A nanobody against a Bacillus 3D domain protein

The surface this nanobody covers is made mostly of loops, with a few strand residues among them. It mixes tyrosines and aliphatic side chains with small polar residues and accessible backbone. The target is a 3D domain-containing protein from the Bacillus cereus group, possibly just one domain of it. All structures and binding effects described here are computed, not measured.

Target: MAKAKEEEKAKEIAKAKEEEKAKEVSKNNIQSAKRELTVVATAYTADPSENGTYGGRVLTAMGHDLTANPNMRIIAVDPKVIPLGSKVWVEGYGEAIAGDTGSAIKGNRIDVLMGSKSKAMNWGRQTVKVKIL

Starting nanobody: QVQLQESGGGSVQAGGSLKLSCAASGRIDSNYAWGWFRQAPGQDREFVATISSVDVTFYADSVKGRFTISRDNAKNTGYLQMNSLKPEDTAVYYCAAGLVILLTRPDNYDYWGQGTQVTVSS

Modelled complex:
């Protein structure tokens, strides 16, 4: 009788310990979770002919000189969703910096910088995963 | 709804200085860029200067070294200090603000002022 009661209590303690571990793992995953979202991604270029501005330099919203560095991996974001300066991973594009914005880039929408018009047209318009690192 | 209003324009002699201000009537997002553009009679509107949300500045070659763009987010205001003014600087000056993709594209700015006249006599 005392032996059976002690076994039942040990099962209760083991169950409670397992439940507390599961709560802690869930809390840690929430607190340390990589933020992941699904976005519609289009592409843009830094080509002056497409951007049609006044003269030789093309700068991102954060001031990256794309004339000097045309192959940087930059995305345009809604800063309320993905803060400017964030390091991200974009499915099908790679690691990038959220360095640009746009009034048409709102919510779960991004624009990926491509080195040429043909690469941008090849990208087209896709639904992709983004992980904020 | 945000409205932009320029002030500080007027007439000066060549070599003089003016400081333009651009006040926003509503709350401006701290991630906004500010820009200044100008248009002389019979000419297209041209880019003058921009300042990004992280204080990176860029200037048209025609004004570099003479004009300085700045902003004060607490006052919801952008500025253009114009020194060593020349008669060819005569134009209506427009301020602009917005969440822009590529800072130098005028069609990326969301809000525009009504303009202020700057006249530089020789």
């Amino acid at each position: 009788m005392a032996k059976a009661k002690e076994e039942e209590k040990a099962k209760e303690i083991a169950k409670a310990k397992e439940e507390e571990k599961a709560k802690e793992v869930s809390k840690n995953n929430i607190q340390s979770a990589k933020r992941e979202l699904t976005v519609v991604a289009t592409a843009y270029t830094a080509d002056p002919s497409e951007n049609g501005t006044y003269g030789g330099r093309v700068l991102t919203a954060m001031g990256h000189d794309l004339t000097a560095n045309p192959n940087m991996r930059i995305i345009a974001v809604d800063p309320k969703v993905i803060p400017l300066g964030s390091k991200v991973w974009v499915e099908g594009y790679g690691e990038a910096i959220a360095g640009d914005t746009g009034s048409a880039i709102k919510g779960n929408r991004i624009d990926v910088l491509m080195g040429s018009k043909s690469k941008a047209m090849n990208w087209g318009r896709q639904t992709v995963k983004v992980k904020i690192l | 709804q945000v409205q932009l209003q320029e002030s500080g324009g007027g007439s000066v002699q060549a070599g003089g200085s003016l400081k333009l201000s651009c006040a926003a009537s509503g709350r401006i997002d701290s991630n906004y860029a500010w820009g200044w553009f100008r248009q002389a009679p019979g000419q297209d509107r041209e880019f003058v200067a921009t300042i990004s949300s992280v204080d990176v500045t860029f200037y048209a070659d025609s004004v570099k070294g003479r004009f300085t763009i700045s902003r004060d987010n607490a006052k919801n205001t952008g500025y253009l200090q114009m020194n060593s003014l020349k008669p060819e600087d005569t134009a209506v000056y427009y301020c602009a603000a917005g969440l822009v993709i590529l800072l130098t594209r005028p069609d990326n700015y969301d809000y525009w002022g009504q303009g202020t006249q700057v006249t530089v006599s020789s």

Numbering runs sequentially along each chain, not by an antibody scheme. At the outset, the binder's CDR3 lies against the target's Y44, N51, Y54, A76 and the stretches V58–A61 and D100–S103. CDR2 meets the target's R57, L59 and M62, and CDR1 its P79 and K80. Each trial changes the nanobody and is compared with the incumbent, the best design so far.

1. R105I with P106R greatly outperforms the starting design in silico. In CDR3, the old arginine hydrogen-bonds to the backbone of the target's N51; isoleucine gives up that bond but still rests against N51. Position 106 has no steady contact before or after, while the binder's V56 gains one with the target's M62. The contacts do not explain so large a gain, and neither change can be credited alone. Both are carried forward.

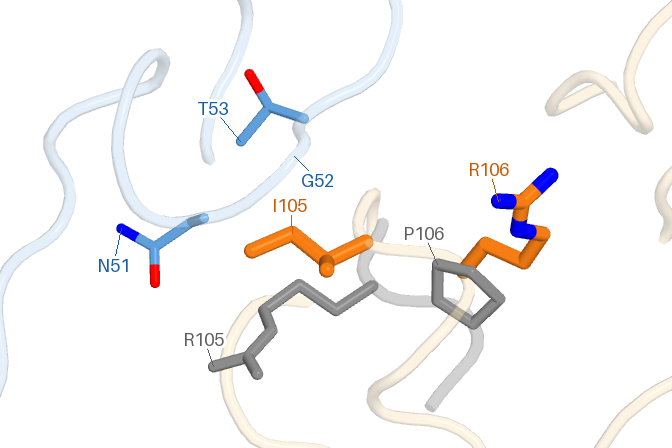
R105I and P106R near the target's N51, G52 and T53, with old side chains gray, new ones orange and target residues blue. The close-ups each come from a single predicted structure, whose polar contacts are dashed; a bond that most other predictions lack is treated as absent in the text.

2. S53T with L103G is expected to hurt badly. The binder's S53, in CDR2, only grazes the target's L84, whereas L103 lies against T60 and A61 and makes a backbone hydrogen bond with L59. The variant cannot be placed reliably. Glycine removes a side chain and loosens the loop, a plausible cause, though S53T may contribute.

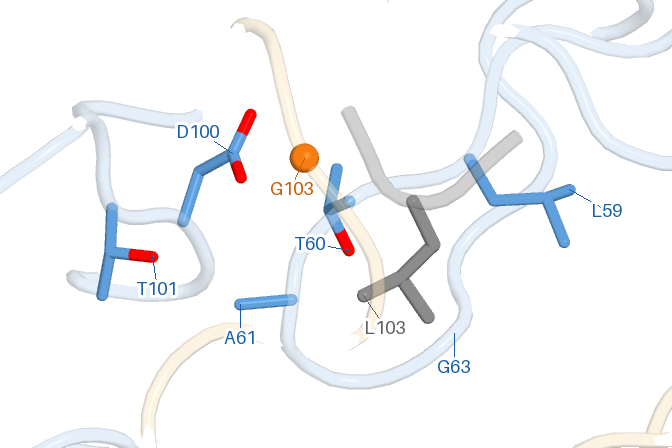
L103G beside the target's L59, T60 and A61.

3. With V100L, predicted affinity is far lower. This CDR3 valine hydrogen-bonds to the target's T101 through its backbone, which leucine could also do, yet no dependable pose emerges. The contacts leave this unexplained; perhaps the β-branched valine helps shape the loop.

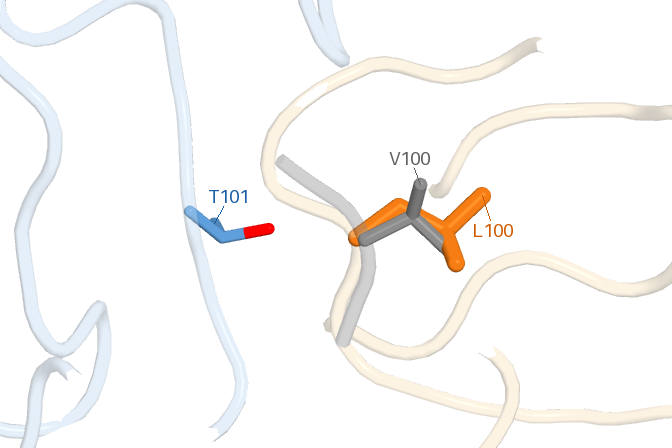
V100L next to the target's T101.

4. N31G with I101V is much less likely to bind, by the model. N31 in CDR1 touches the target's P79, and I101 in CDR3 nestles against the target's Y44, A76, D100 and T101. The variant's position is uncertain. Both changes trim contacting side chains, so either could be responsible.

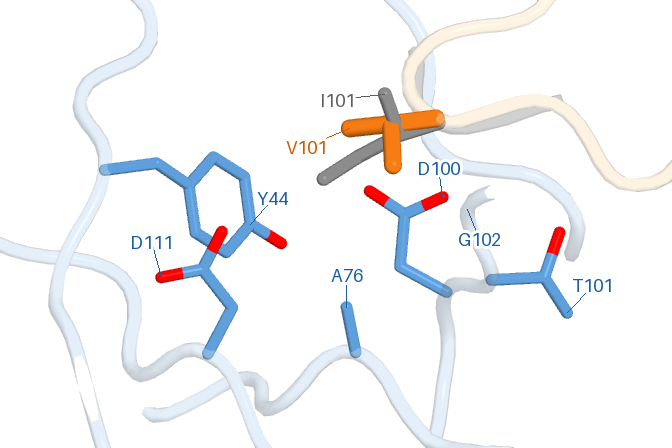
I101V among the target's Y44, A76, D100 and T101.

5. F58L with L102V underperforms heavily in silico. The CDR2 phenylalanine covers the target's R57 and L59, while the binder's L102 contacts Y44 and V58 and hydrogen-bonds to D100 through its backbone. No convincing complex is predicted. Both replacements stay hydrophobic, which suggests that size or shape matters at one site or both.

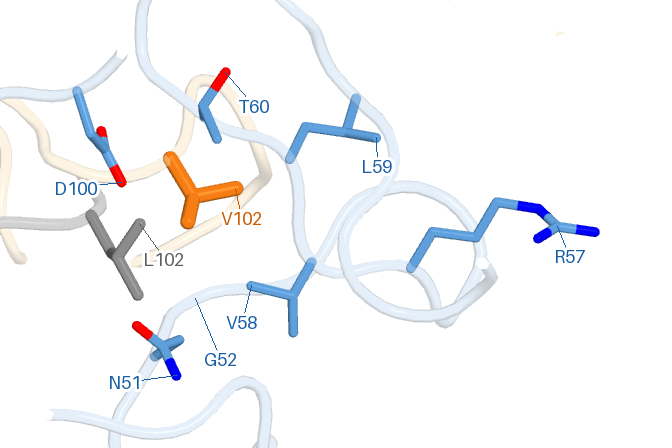
L102V near the target's N51, V58 and D100.

6. L102S alone lowers predicted affinity sharply, and leaves the binder without a reliable placement. Serine keeps the backbone that bonds to the target's D100 but cannot supply leucine's nonpolar surface against Y44 and V58. That surface probably matters.

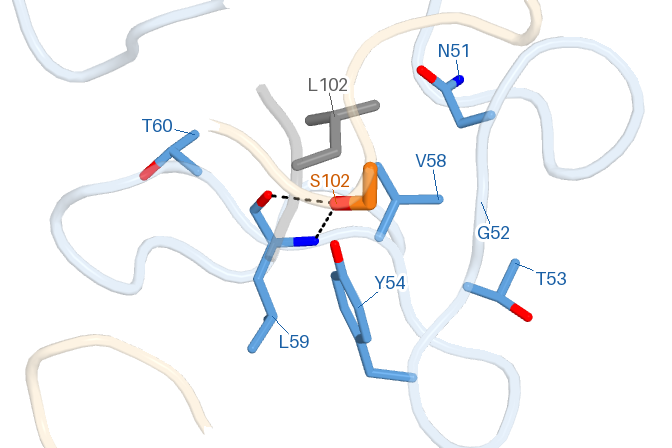
L102S near the target's N51, Y54 and V58.

7. T104S is expected to hurt a great deal. The CDR3 threonine hydrogen-bonds to the backbone of the target's R57 and leans on L59; with serine, the pose becomes uncertain. The hydroxyl survives, so the missing methyl group likely counts, either by touching L59 or by orienting the hydroxyl.

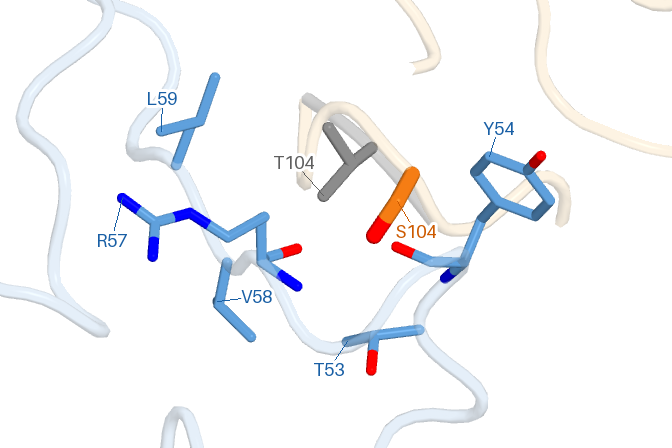
T104S laid onto the earlier design's pose, beside the target's Y54, R57 and L59.

8. L99E makes the design far less likely to bind, by the model. This CDR3 leucine sits against the target's G102 and shares a backbone hydrogen bond with S103. The glutamate variant finds no trustworthy pose, perhaps because a charge is costly to shield from water where leucine lay.

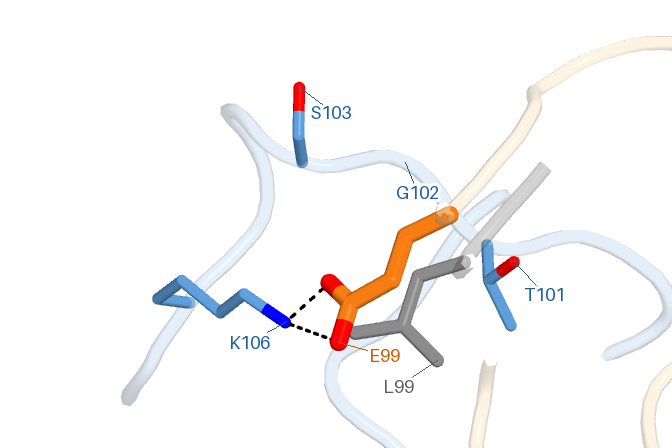
L99E beside the target's T101, G102 and S103.

9. For S52W with I105S, predicted affinity is much lower. The binder's S52, in CDR2, makes only light contact with the target's A61, and I105 rests on N51. The new complex is poorly defined. Tryptophan may crowd the interface, or serine may offer too little surface; the trial cannot separate them.

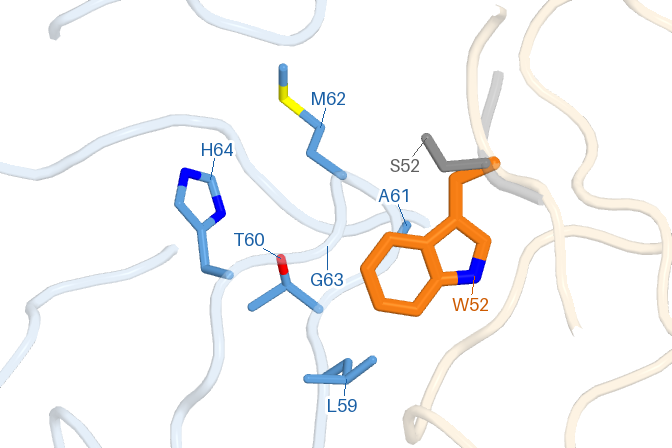
S52W laid onto the earlier design's pose, near the target's A61, M62 and G63.

10. I105D underperforms by a wide margin in silico. Isoleucine's contact with the target's N51 gives way to an unreliable pose. A short, negative side chain probably suits this loop poorly, since its backbone carbonyls offer a carboxylate no partner.

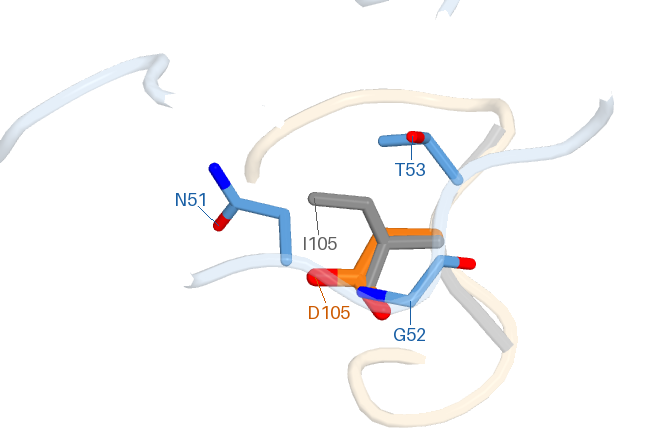
I105D near the target's N51, G52 and T53.

11. With I101S, predicted affinity is lower. Serine hydrogen-bonds to the target's D100 and to the backbone of T101, but isoleucine's nonpolar contacts, including those with Y44 and A76, disappear. The binder's V56 also loses the target's M62. The new bonds apparently do not repay the loss of a side chain that fills the site.

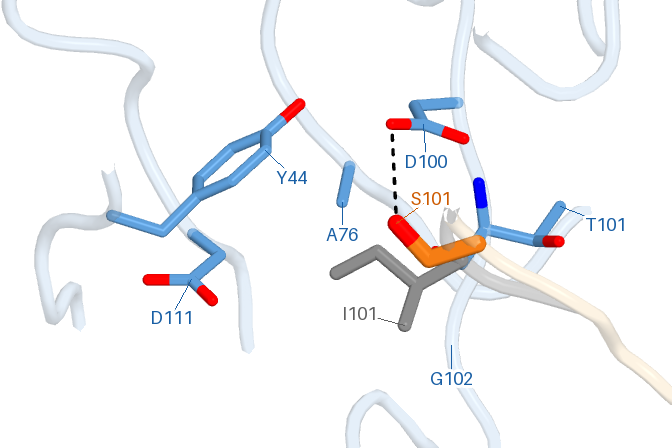
I101S among the target's Y44, A76, D100 and T101.

12. L102Y with D110N is expected to hurt severely. The incumbent has L102 against the target's Y44 and V58, and the binder's D110 hydrogen-bonded to S103; the variant has no dependable placement. Tyrosine may be too bulky, or asparagine a weaker acceptor than aspartate, and neither is tested alone.

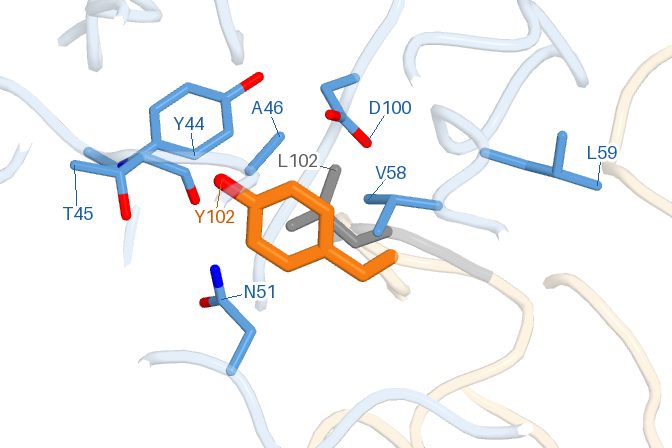
L102Y laid onto the earlier design's pose, near the target's Y44, N51 and V58.

13. L99R is far less likely to bind, by the model. Arginine retains the backbone hydrogen bond with the target's S103 but loses leucine's contact with G102. Since glutamate also fares badly, the position seems to need leucine's nonpolar shape rather than a charge of either sign.

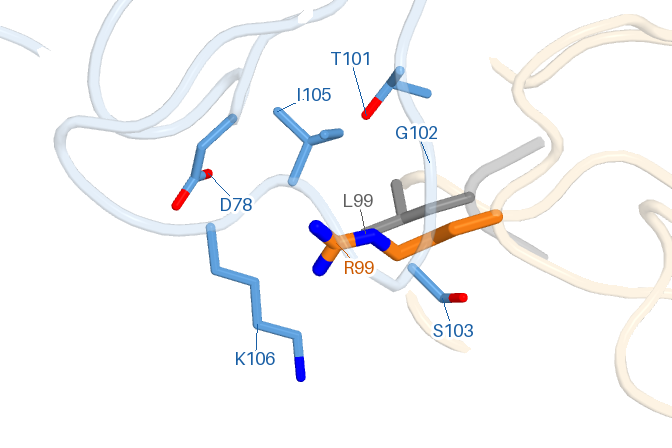
L99R beside the target's T101, G102 and S103.

14. D107E is expected to help. The CDR3 aspartate has no steady contact with the target, whereas glutamate hydrogen-bonds to T53. The charge is the same, so the extra methylene probably supplies the reach. This design becomes the incumbent.

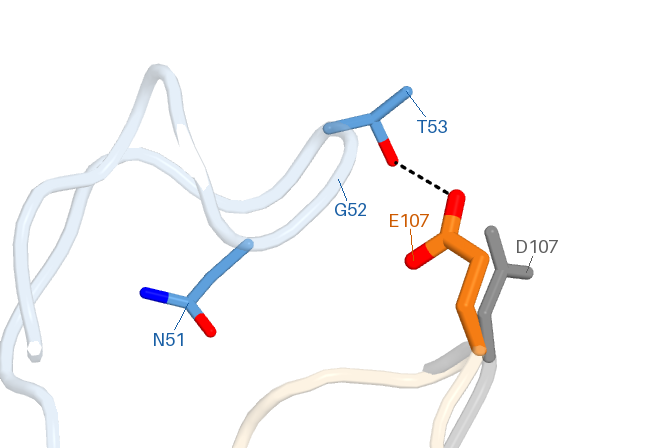
D107E near the target's N51, G52 and T53.

15. L103I outperforms the incumbent in silico. Isoleucine keeps the backbone bond with the target's L59 and the contacts with T60 and A61, and now also rests against L59. Elsewhere, the binder's N31 gains the target's L84, and S52 moves its hydrogen bond from the backbone of A61 to that of M62, which it also touches. The binder's D29 loses its salt bridge with K80, and V56 its contact with M62. The β-branched shape may fit better, though the gain could lie in this wider resettling. The change is kept.

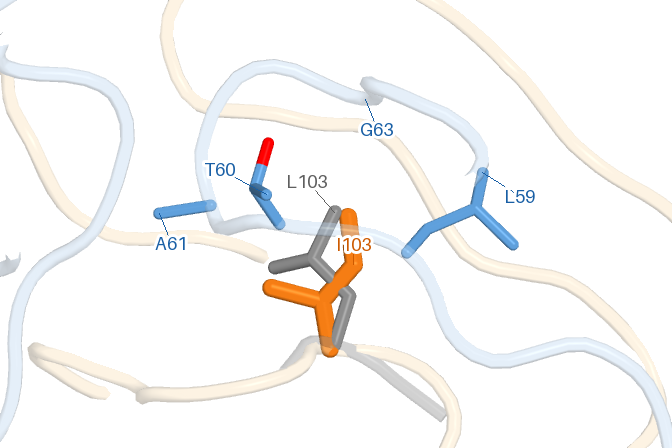
L103I beside the target's L59, T60 and A61.

16. I103S with E107D gives far lower predicted affinity, and the pose is no longer reliable. Serine removes the nonpolar bulk against the target's L59, T60 and A61, while aspartate withdraws the reach to T53. Trial 14 suggests that the reversion costs something, but serine's share is not isolated.

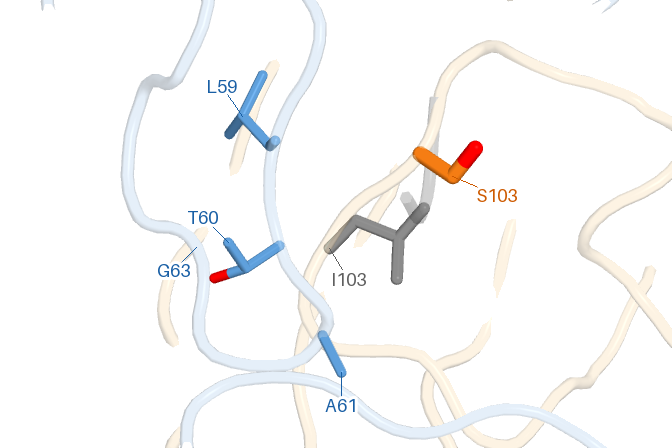
I103S laid onto the earlier design's pose, beside the target's L59, T60 and A61.

17. I101K leaves predicted affinity about the same. Lysine keeps contact with the target's Y44 and D100 and forms a salt bridge with D111, but loses A76 and T101, including the backbone hydrogen bond. Its long aliphatic stem and charged tip seem to compensate in a way serine cannot. The incumbent keeps isoleucine.

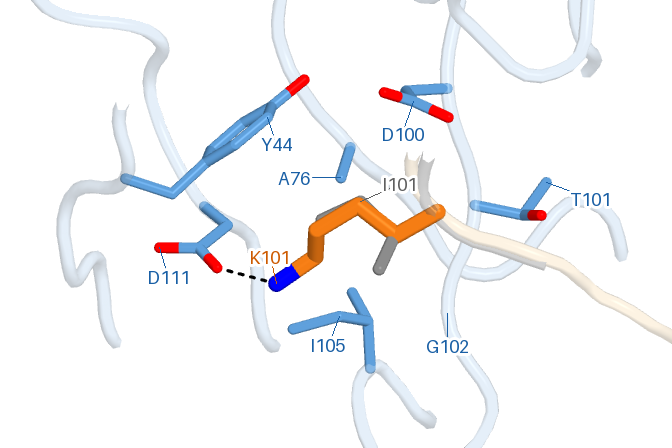
I101K among the target's Y44, D100, T101 and D111.

The best design is the one from trial 15, carrying L103I, R105I, P106R and D107E. It far outperforms the start in silico, with a confidently modelled interface in which the binder's R106 and E107 both hydrogen-bond to the target's T53, and I105 touches N51 and Y54.

Final nanobody: QVQLQESGGGSVQAGGSLKLSCAASGRIDSNYAWGWFRQAPGQDREFVATISSVDVTFYADSVKGRFTISRDNAKNTGYLQMNSLKPEDTAVYYCAAGLVILITIRENYDYWGQGTQVTVSS

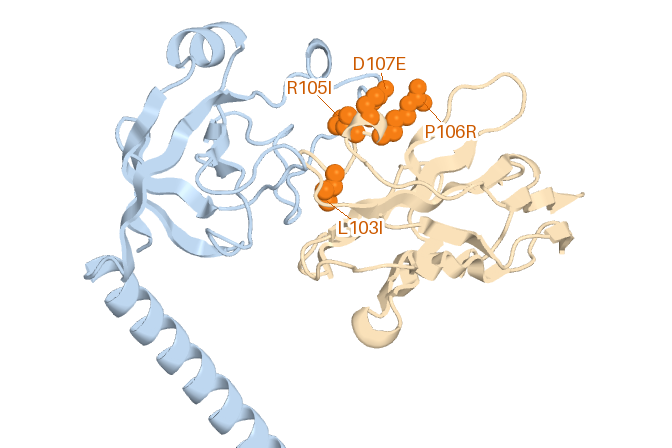
The final complex, with the target pale blue, the binder pale orange and side chains that differ from the start as orange spheres.

The predictions favor a binder whose CDR3 residues 99–105 carry the interface, combining backbone hydrogen bonds with closely fitted, mostly aliphatic side chains. They favor leucine at 99 near the target's T101–S103, valine at 100, and leucine at 102 against Y44 and V58. Position 101 appears to need enough length to reach the target's Y44: isoleucine serves, as does lysine, which pairs with D111. Isoleucine is preferred at 103, along the target's L59–A61, and threonine at 104, beside R57 and L59. By the target's N51–Y54 loop, the favored arrangement is isoleucine at 105 together with arginine at 106, and glutamate at 107 to reach T53.

The predictions argue against charge at 99, leucine at 100, serine at 101, 102 or 104, and aspartate at 105. The CDR1 and CDR2 changes, and D110N, occur only in pairs, so those positions' own needs remain open. Even conservative changes shift the outcome in both directions, so this surface appears to select for exact side-chain shape as well as chemical class.